Fitting an antibody to a gamma carbonic anhydrase family protein

A site that mixes charged and greasy side chains poses a chemical problem: a binder must cover the nonpolar patches without burying a charge that has no partner. Our target, a gamma carbonic anhydrase family protein from Candidatus Marinimicrobia, presents such a mixture, mostly on loops. Structures and outcomes alike are computed here, with no laboratory measurement behind any verdict.

The target sequence is: MIIRPYQGKTPKIHPTAWIAENAVIIGDVEIGPRVNIWYNVVIRGDLNRIVIGAETNVQDGVIIHVESEDGPCLIGKRVTVGHAAIVHGCRVGDHALIGMGATVLSWADLGAGCLIAGNALIKEREIVPARTLWAGVPAKQRGEVNDEMFSRMSEGCDHYLHLADEYQRQDS

The starting antibody Fv is: VH: EVQLVQSGGGLVKPGGSLRLSCAASGITLSDYPTSWVRQAPGKGLEWVSVILVSGFTDYADSVKGRFTISRDNSKNTLYLQMNSLRAEDTAVYYCARGLTEDNTPHGFEYWGQGTLVTVSS VL: DIQMTQSPSSLSASVGDRVTITCRASQSIKKYANWYQQKPGKAPKLLIYAASNLHSGVPSRFSGSGSETEFTLTISSLHPDDFATYYCQQDYGFFGTTFGQGTKVEIK

Modelled complex:
Amino acid sequence: MIIRPYQGKTPKIHPTAWIAENAVIIGDVEIGPRVNIWYNVVIRGDLNRIVIGAETNVQDGVIIHVESEDGPCLIGKRVTVGHAAIVHGCRVGDHALIGMGATVLSWADLGAGCLIAGNALIKEREIVPARTLWAGVPAKQRGEVNDEMFSRMSEGCDHYLHLADEYQRQDS
Amino acid sequence: EVQLVQSGGGLVKPGGSLRLSCAASGITLSDYPTSWVRQAPGKGLEWVSVILVSGFTDYADSVKGRFTISRDNSKNTLYLQMNSLRAEDTAVYYCARGLTEDNTPHGFEYWGQGTLVTVSS
Amino acid sequence: DIQMTQSPSSLSASVGDRVTITCRASQSIKKYANWYQQKPGKAPKLLIYAASNLHSGVPSRFSGSGSETEFTLTISSLHPDDFATYYCQQDYGFFGTTFGQGTKVEIK
Repeated sequence: MIIRPYQGKTPKIHPTAWIAENAVIIGDVEIGPRVNIWYNVVIRGDLNRIVIGAETNVQDGVIIHVESEDGPCLIGKRVTVGHAAIVHGCRVGDHALIGMGATVLSWADLGAGCLIAGNALIKEREIVPARTLWAGVPAKQRGEVNDEMFSRMSEGCDHYLHLADEYQRQDS
Repeated sequence: EVQLVQSGGGLVKPGGSLRLSCAASGITLSDYPTSWVRQAPGKGLEWVSVILVSGFTDYADSVKGRFTISRDNSKNTLYLQMNSLRAEDTAVYYCARGLTEDNTPHGFEYWGQGTLVTVSS
Repeated sequence: DIQMTQSPSSLSASVGDRVTITCRASQSIKKYANWYQQKPGKAPKLLIYAASNLHSGVPSRFSGSGSETEFTLTISSLHPDDFATYYCQQDYGFFGTTFGQGTKVEIK
């Protein structure tokens, strides 16, 4: 893995986090307990800060970046960031799922437990209410996240925690 | 019609605690960023705290670590828990929010009526 | 922190006067400055948002201009109802906001 400071700020990574060997993490980045960061992920907190809450999984090829002018990227606990998603200068509430290939643009505010469908585009400054399902380009609300869907999202998060434990055992 | 009705103020000694409430009608608070703004007697407006739709919060440096903003979605109510109160926290406290469906800045369109908090020996 | 500095802190004027209040930001806030009117014992009232947009129900004698770091509120012809304290505010940020210190407009 590549861990690089930028302008005197070094990534702060909780000891229980698991990070794939070819992930890139730069600058003002805080990574919480049991966060798992997969292959070819780039997290670049150079122009502003990035915070990733506990037990969040950041899947292969995800790009996380920021806006210089008051655009930190803040990601809550137990969030799933699907393969190749782009998460840029926005806020992502706890338990959200960002589908593979989705793009979340600057200053968006995603409510807890929301589901962003694969390849969806969340526009700059969009507000996504809690427990809502959004899809399309540009994304629009298509439904709500019921308890069964929420439970499956939680199981997916647990799956990645177990998978990270397996990878960590192989590394030791 | 949108209304923000405040309660919970009063007189308290330094070091004490109070919880302010802001009950909303005509809107769903969890769909919008919502703030507390205060005004000391004879002074200007000072932003205190915000809670975002995502649930992330932020605070003015003067209250960080002592005040906690929260939201109860089932009661459509915003709270400000104030601990370790100081004389300089004496002010009228307002809850306030904008009325946009996105984060495009539009200022605070709606305000509660204000609640006086007095911190005095 | 983005500081907002208003000028003047107070002024005396007569009904019918043109009044101009200026607000400076410590860094660029693009167009994201707002203006409020506040009367004693009342909550602030939004007048202008995003530098120049008149909020619904606000009389057309109020106008705003500016961008980046310098912003102006103008009252083209003062009415008796306009004697109040005026505040600018930046809400450019993802978080928090800051207000100017206020400008009191008094009867001459």

HC and LC mark the antibody's heavy and light chains, and residues without a chain label belong to the target. Numbering runs sequentially along each chain.

At the start, the second HC binding loop lies against Leu74, Ile75, Arg91 and Asp109, while the third reaches Arg125 and Ile127. The third LC loop meets the acidic pair Glu69 and Asp70. Each step mutates the running best and is judged against it.

We begin with HC aspartate 58 to phenylalanine, which is predicted to be helpful. The aspartate has no steady contact, whereas the ring rests on Leu74, which LC Phe95 now leaves. A nonpolar side chain probably suits this leucine better than a carboxylate does. The variant becomes the running best.

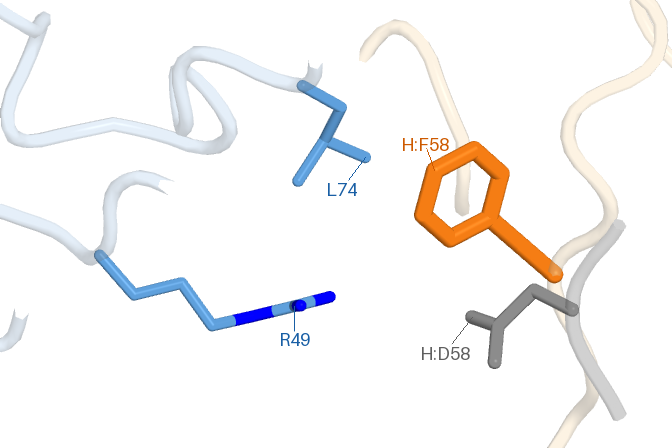
HC aspartate 58 to phenylalanine is shown with Arg49 and Leu74, with the old side chain gray, the new one orange and target residues blue. Here and below, any dashes link polar atoms that lie close in one sampled model; a bond that most other predictions lack is treated as absent in the text.

Step 2 pairs HC proline 33 to aspartate with HC valine 53 to tyrosine, and the prediction is that this is very harmful. Both original residues touch Ile127, and HC Val53 also makes a backbone hydrogen bond to Asp109. The variant cannot be placed reliably on the target. Charge or bulk beside Ile127 could be responsible, and both mutations are dropped.

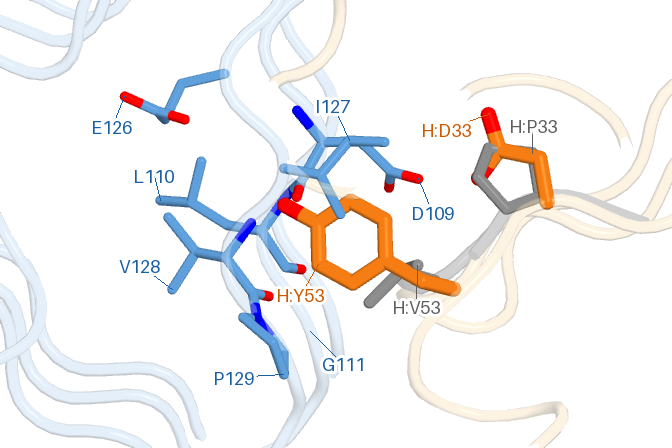
HC proline 33 to aspartate and HC valine 53 to tyrosine are overlaid on the earlier pose near Asp109 and Ile127.

Changing HC aspartate 31 to glutamate and HC serine 54 to leucine is predicted to do great harm. HC Asp31 only grazes Ile127 and Pro129, but HC Ser54 lies against Arg91 and hydrogen bonds to Asp109 through both backbone and side chain. Losing that hydroxyl is a plausible cause, though the variant gives no dependable structure to check. Neither mutation is kept.

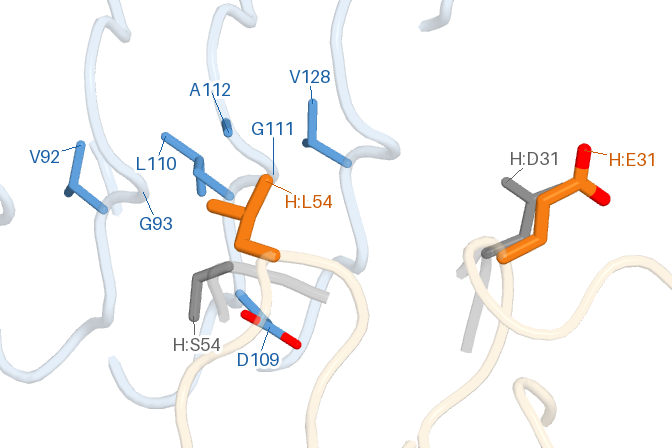
HC aspartate 31 to glutamate and HC serine 54 to leucine are overlaid on the earlier pose near Asp109, Gly111 and Val128.

Step 4 combines HC serine 54 to threonine, HC proline 105 to asparagine, LC tyrosine 92 to tryptophan and LC phenylalanine 95 to tyrosine. The set is predicted to be very harmful and is discarded. The original residues engage Asp109, Arg125, Glu69 and Asp70, among others, so much of the interface changes at once. With the new placement uncertain, no single mutation can be blamed.

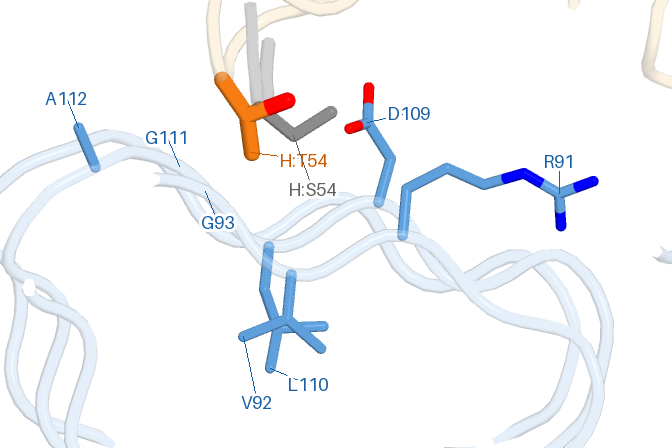
HC serine 54 to threonine is overlaid on the earlier pose beside Arg91 and Asp109.

On its own, LC tyrosine 92 to threonine is predicted to be severely harmful. The tyrosine leans on Glu69 while its backbone hydrogen bonds to Arg125, and the mutant has no trustworthy placement. Threonine branches close to the backbone and may distort this loop. The tyrosine stays.

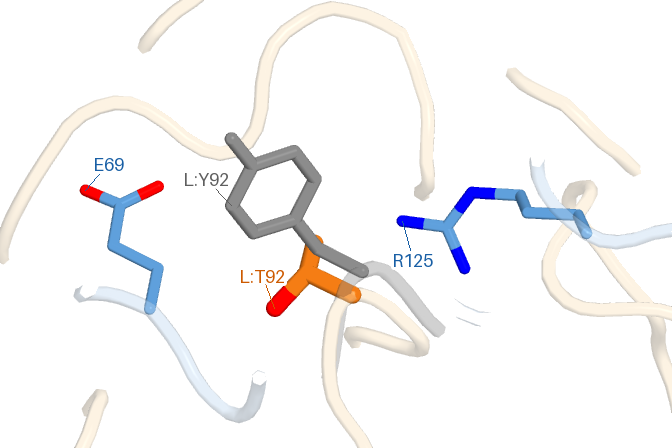
LC tyrosine 92 to threonine is overlaid on the earlier pose with Glu69 and Arg125.

Step 6 takes HC asparagine 103 to histidine and LC phenylalanine 95 to threonine, a pair predicted to help. The histidine keeps the contact with Arg125 and adds Glu126. The threonine gives up Pro72 and Arg91 but adds a side-chain hydrogen bond to Asp70, and LC Tyr32 now meets Arg125. Either polar newcomer could suit its acidic neighbor, and both enter the running best.

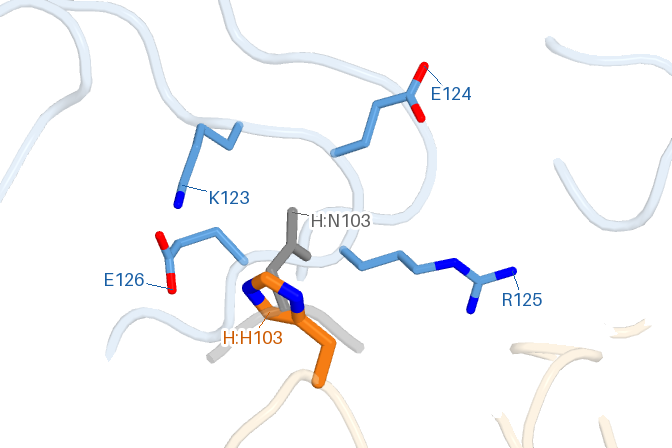
HC asparagine 103 to histidine is shown beside Lys123, Glu124, Arg125 and Glu126.

Next, LC tyrosine 92 to lysine is predicted to be harmless, with no clear gain. Lysine preserves the backbone bond to Arg125 and adds a salt bridge to Glu69, while LC Phe94 loses touch with Asp109. The charge pair may only repay the cost of shedding water. The running best is unchanged.

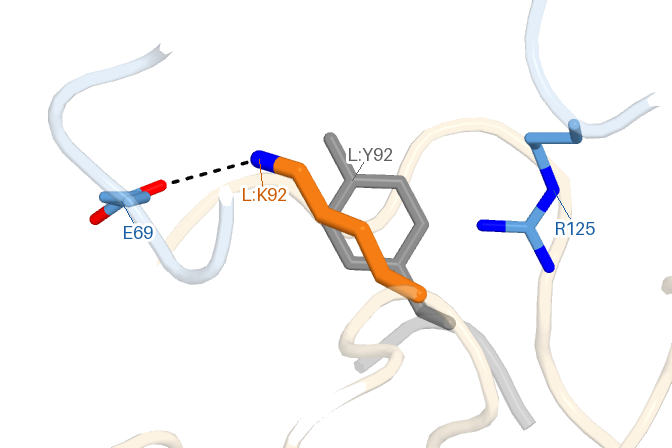
LC tyrosine 92 to lysine is shown with Glu69 and Arg125.

Step 8 joins LC tyrosine 92 to lysine with LC glycine 93 to threonine, and the predicted effect is neutral. The salt bridge forms again, and threonine settles against Asp70, which glycine hardly reaches. Packing grows at Arg91 and Arg125, but LC Gln27 loses its hydrogen bond to Glu69, so gains and losses may cancel. The pair is not adopted at this step.

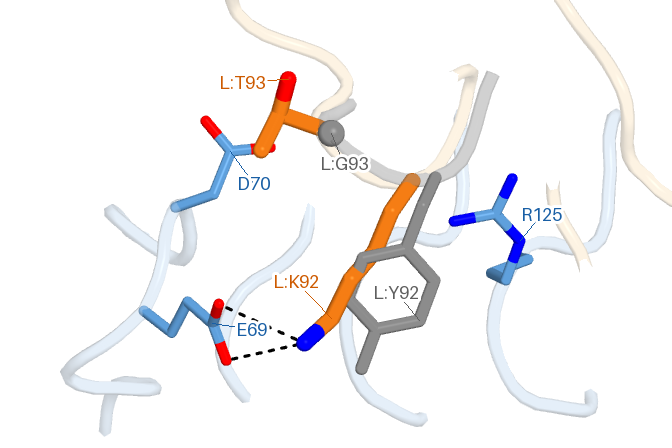
LC tyrosine 92 to lysine and LC glycine 93 to threonine are shown with Glu69, Asp70 and Arg125.

Together, HC phenylalanine 56 to leucine, HC phenylalanine 58 to serine, HC proline 105 to alanine and LC glycine 93 to arginine are predicted to be very harmful. The smaller HC side chains respectively lose Ile75, lose Leu74 and nearly release Ile127. The arginine forms a salt bridge to Glu69 and other contacts appear, but the lost nonpolar packing probably outweighs them. All are set aside.

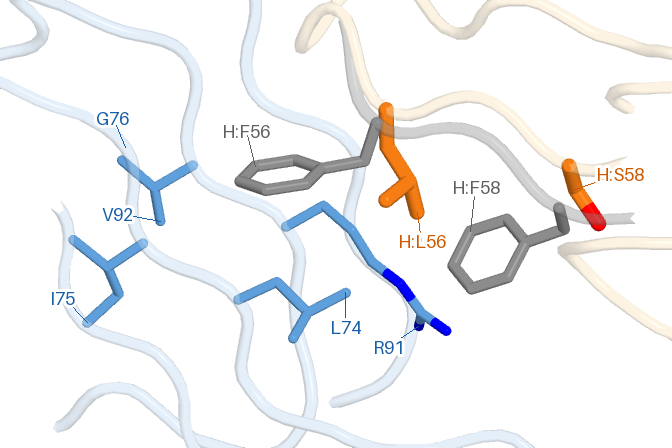
HC phenylalanine 56 to leucine and HC phenylalanine 58 to serine are shown with Leu74, Ile75 and Arg91.

Step 10 brings HC aspartate 31 to asparagine, HC threonine 100 to leucine, LC tyrosine 92 to lysine and LC glycine 93 to threonine. This set is predicted to be helpful and becomes the running best. HC Asn31 gains a contact with Pro129, and HC Leu100 offers Ile127 a greasier partner than threonine. The LC pair engages Glu69 and Asp70 as before, while LC Phe94 trades Arg91 and Asp109 for Arg125. Since that pair alone is neutral, the gain seems to need one or both HC mutations.

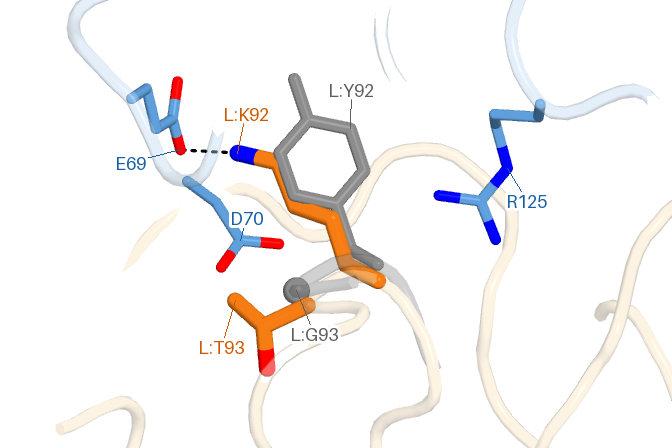
LC tyrosine 92 to lysine and LC glycine 93 to threonine appear beside Glu69, Asp70 and Arg125.

For HC asparagine 31 to valine, the predicted effect is harmful. Both side chains rest on Pro129, so the contacts do not explain the difference. Asparagine is retained.

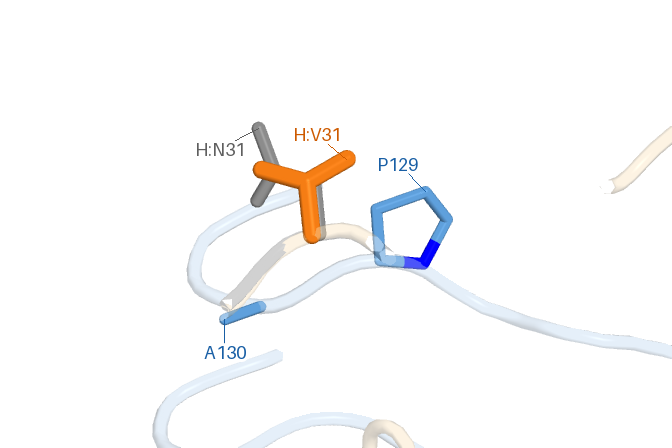
HC asparagine 31 to valine is shown with Pro129 and Ala130.

Step 12, LC glycine 96 to lysine, is predicted to be helpful. Glycine makes no lasting contact, whereas lysine lies against Asp70. No salt bridge is seen, but a positive charge plausibly suits this acidic loop. The lysine is carried forward.

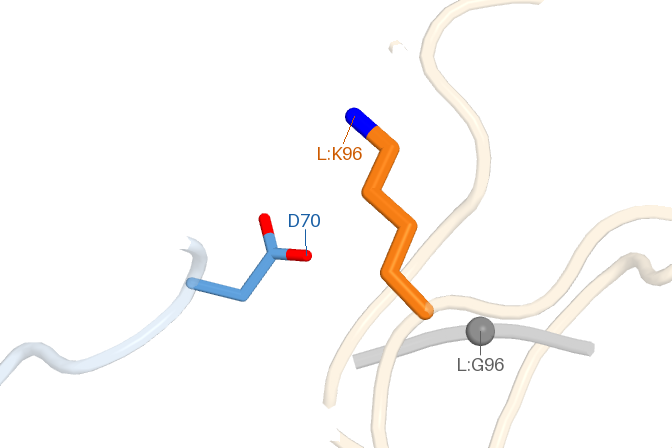
LC glycine 96 to lysine is shown beside Asp70.

Mutating HC histidine 103 to valine, HC histidine 106 to glutamate, LC lysine 92 to histidine and LC threonine 93 to phenylalanine is predicted to be harmful. HC Val103 loses Trp134 and a backbone hydrogen bond with Ile127, while HC position 106 only brushes Arg125 either way. The LC mutations remove the salt bridge to Glu69 and a hydrogen bond to Asp70, and HC Asp102 loses its salt bridge to Lys123. Several losses could contribute, and the running best stands.

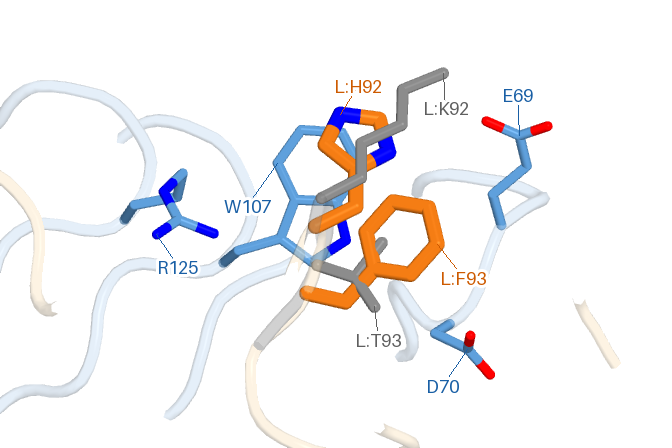
LC lysine 92 to histidine and LC threonine 93 to phenylalanine are shown with Glu69, Asp70, Trp107 and Arg125.

Step 14 makes HC valine 53 to tyrosine and LC threonine 93 to tyrosine, with a strongly harmful predicted effect. HC Tyr53 extends its reach to Gly111, Val128 and Ala130, and LC Tyr93 hydrogen bonds to Glu69 instead of Asp70. Meanwhile LC Phe94 loses Trp107 and Ile127. The large rings may win their contacts by displacing neighbors, and neither is kept.

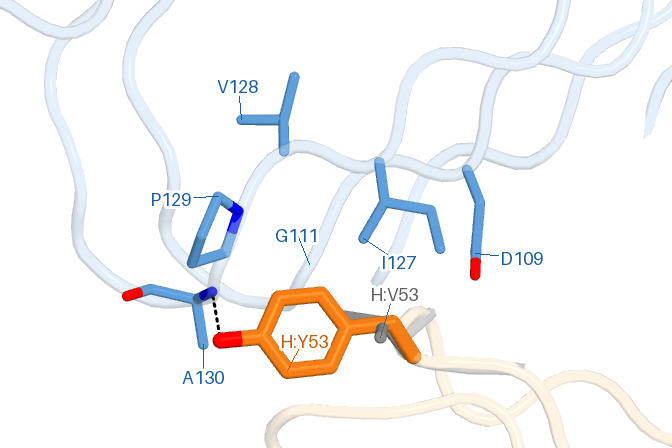
HC valine 53 to tyrosine is shown with Asp109, Gly111 and the stretch from Ile127 to Ala130.

HC aspartate 102 to glutamine is predicted to be harmless. The aspartate's salt bridge and backbone hydrogen bond to Lys123 give way to glancing contacts with Lys123 and Glu126, suggesting that those bonds add little overall. With no gain, the aspartate remains.

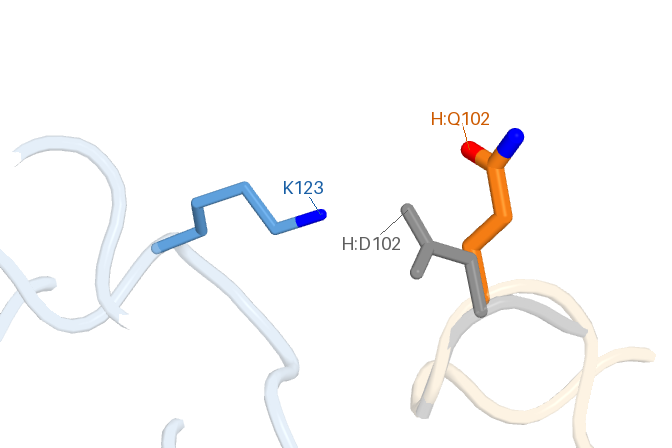
HC aspartate 102 to glutamine is shown beside Lys123.

The overall best is the design from step 12, predicted to be far better than the start, with a confidently modelled interface. It carries HC Asn31, HC Phe58, HC Leu100, HC His103, LC Lys92, LC Thr93, LC Thr95 and LC Lys96.

Its sequence is: VH: EVQLVQSGGGLVKPGGSLRLSCAASGITLSNYPTSWVRQAPGKGLEWVSVILVSGFTFYADSVKGRFTISRDNSKNTLYLQMNSLRAEDTAVYYCARGLLEDHTPHGFEYWGQGTLVTVSS VL: DIQMTQSPSSLSASVGDRVTITCRASQSIKKYANWYQQKPGKAPKLLIYAASNLHSGVPSRFSGSGSETEFTLTISSLHPDDFATYYCQQDKTFTKTTFGQGTKVEIK

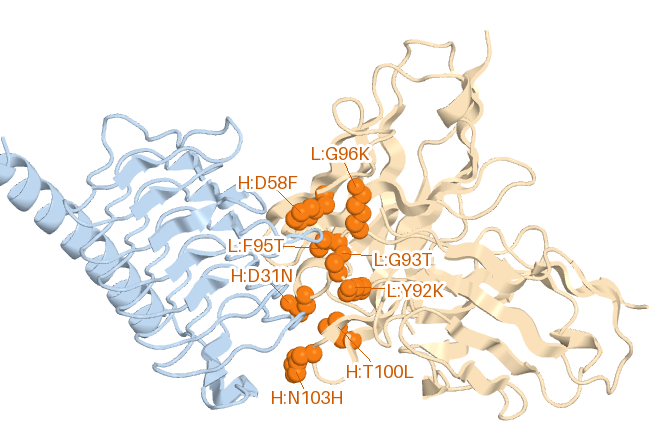
The whole final complex shows the target in pale blue and the antibody in pale orange, with side chains that differ from the start as orange spheres.

For this target, the predictions favor nonpolar cover in two places. The rings of HC Phe56 and HC Phe58 span Pro72, Leu74, Ile75 and Arg91, while HC Pro33, HC Val53, HC Leu100, HC Pro105 and LC Phe94 gather around Ile127. Polar anchors accompany them: small HC Ser54 at Asp109, HC His103 along Glu126 and Ile127, and backbone hydrogen bonds to Arg125. Facing Glu69 and Asp70, the favored design has lysines at LC positions 92 and 96 and threonine at LC 93, though only LC Lys96 is shown to help by itself.

The predictions disfavor threonine at LC 92 and valine at HC 31. Less certainly, because those mutations come in groups, they also argue against shrinking the HC phenylalanines, enlarging HC Val53 or HC Ser54, and placing a ring at LC 93. An added salt bridge or a wider contact is no guarantee of better predicted binding, so weigh each against the packing it displaces.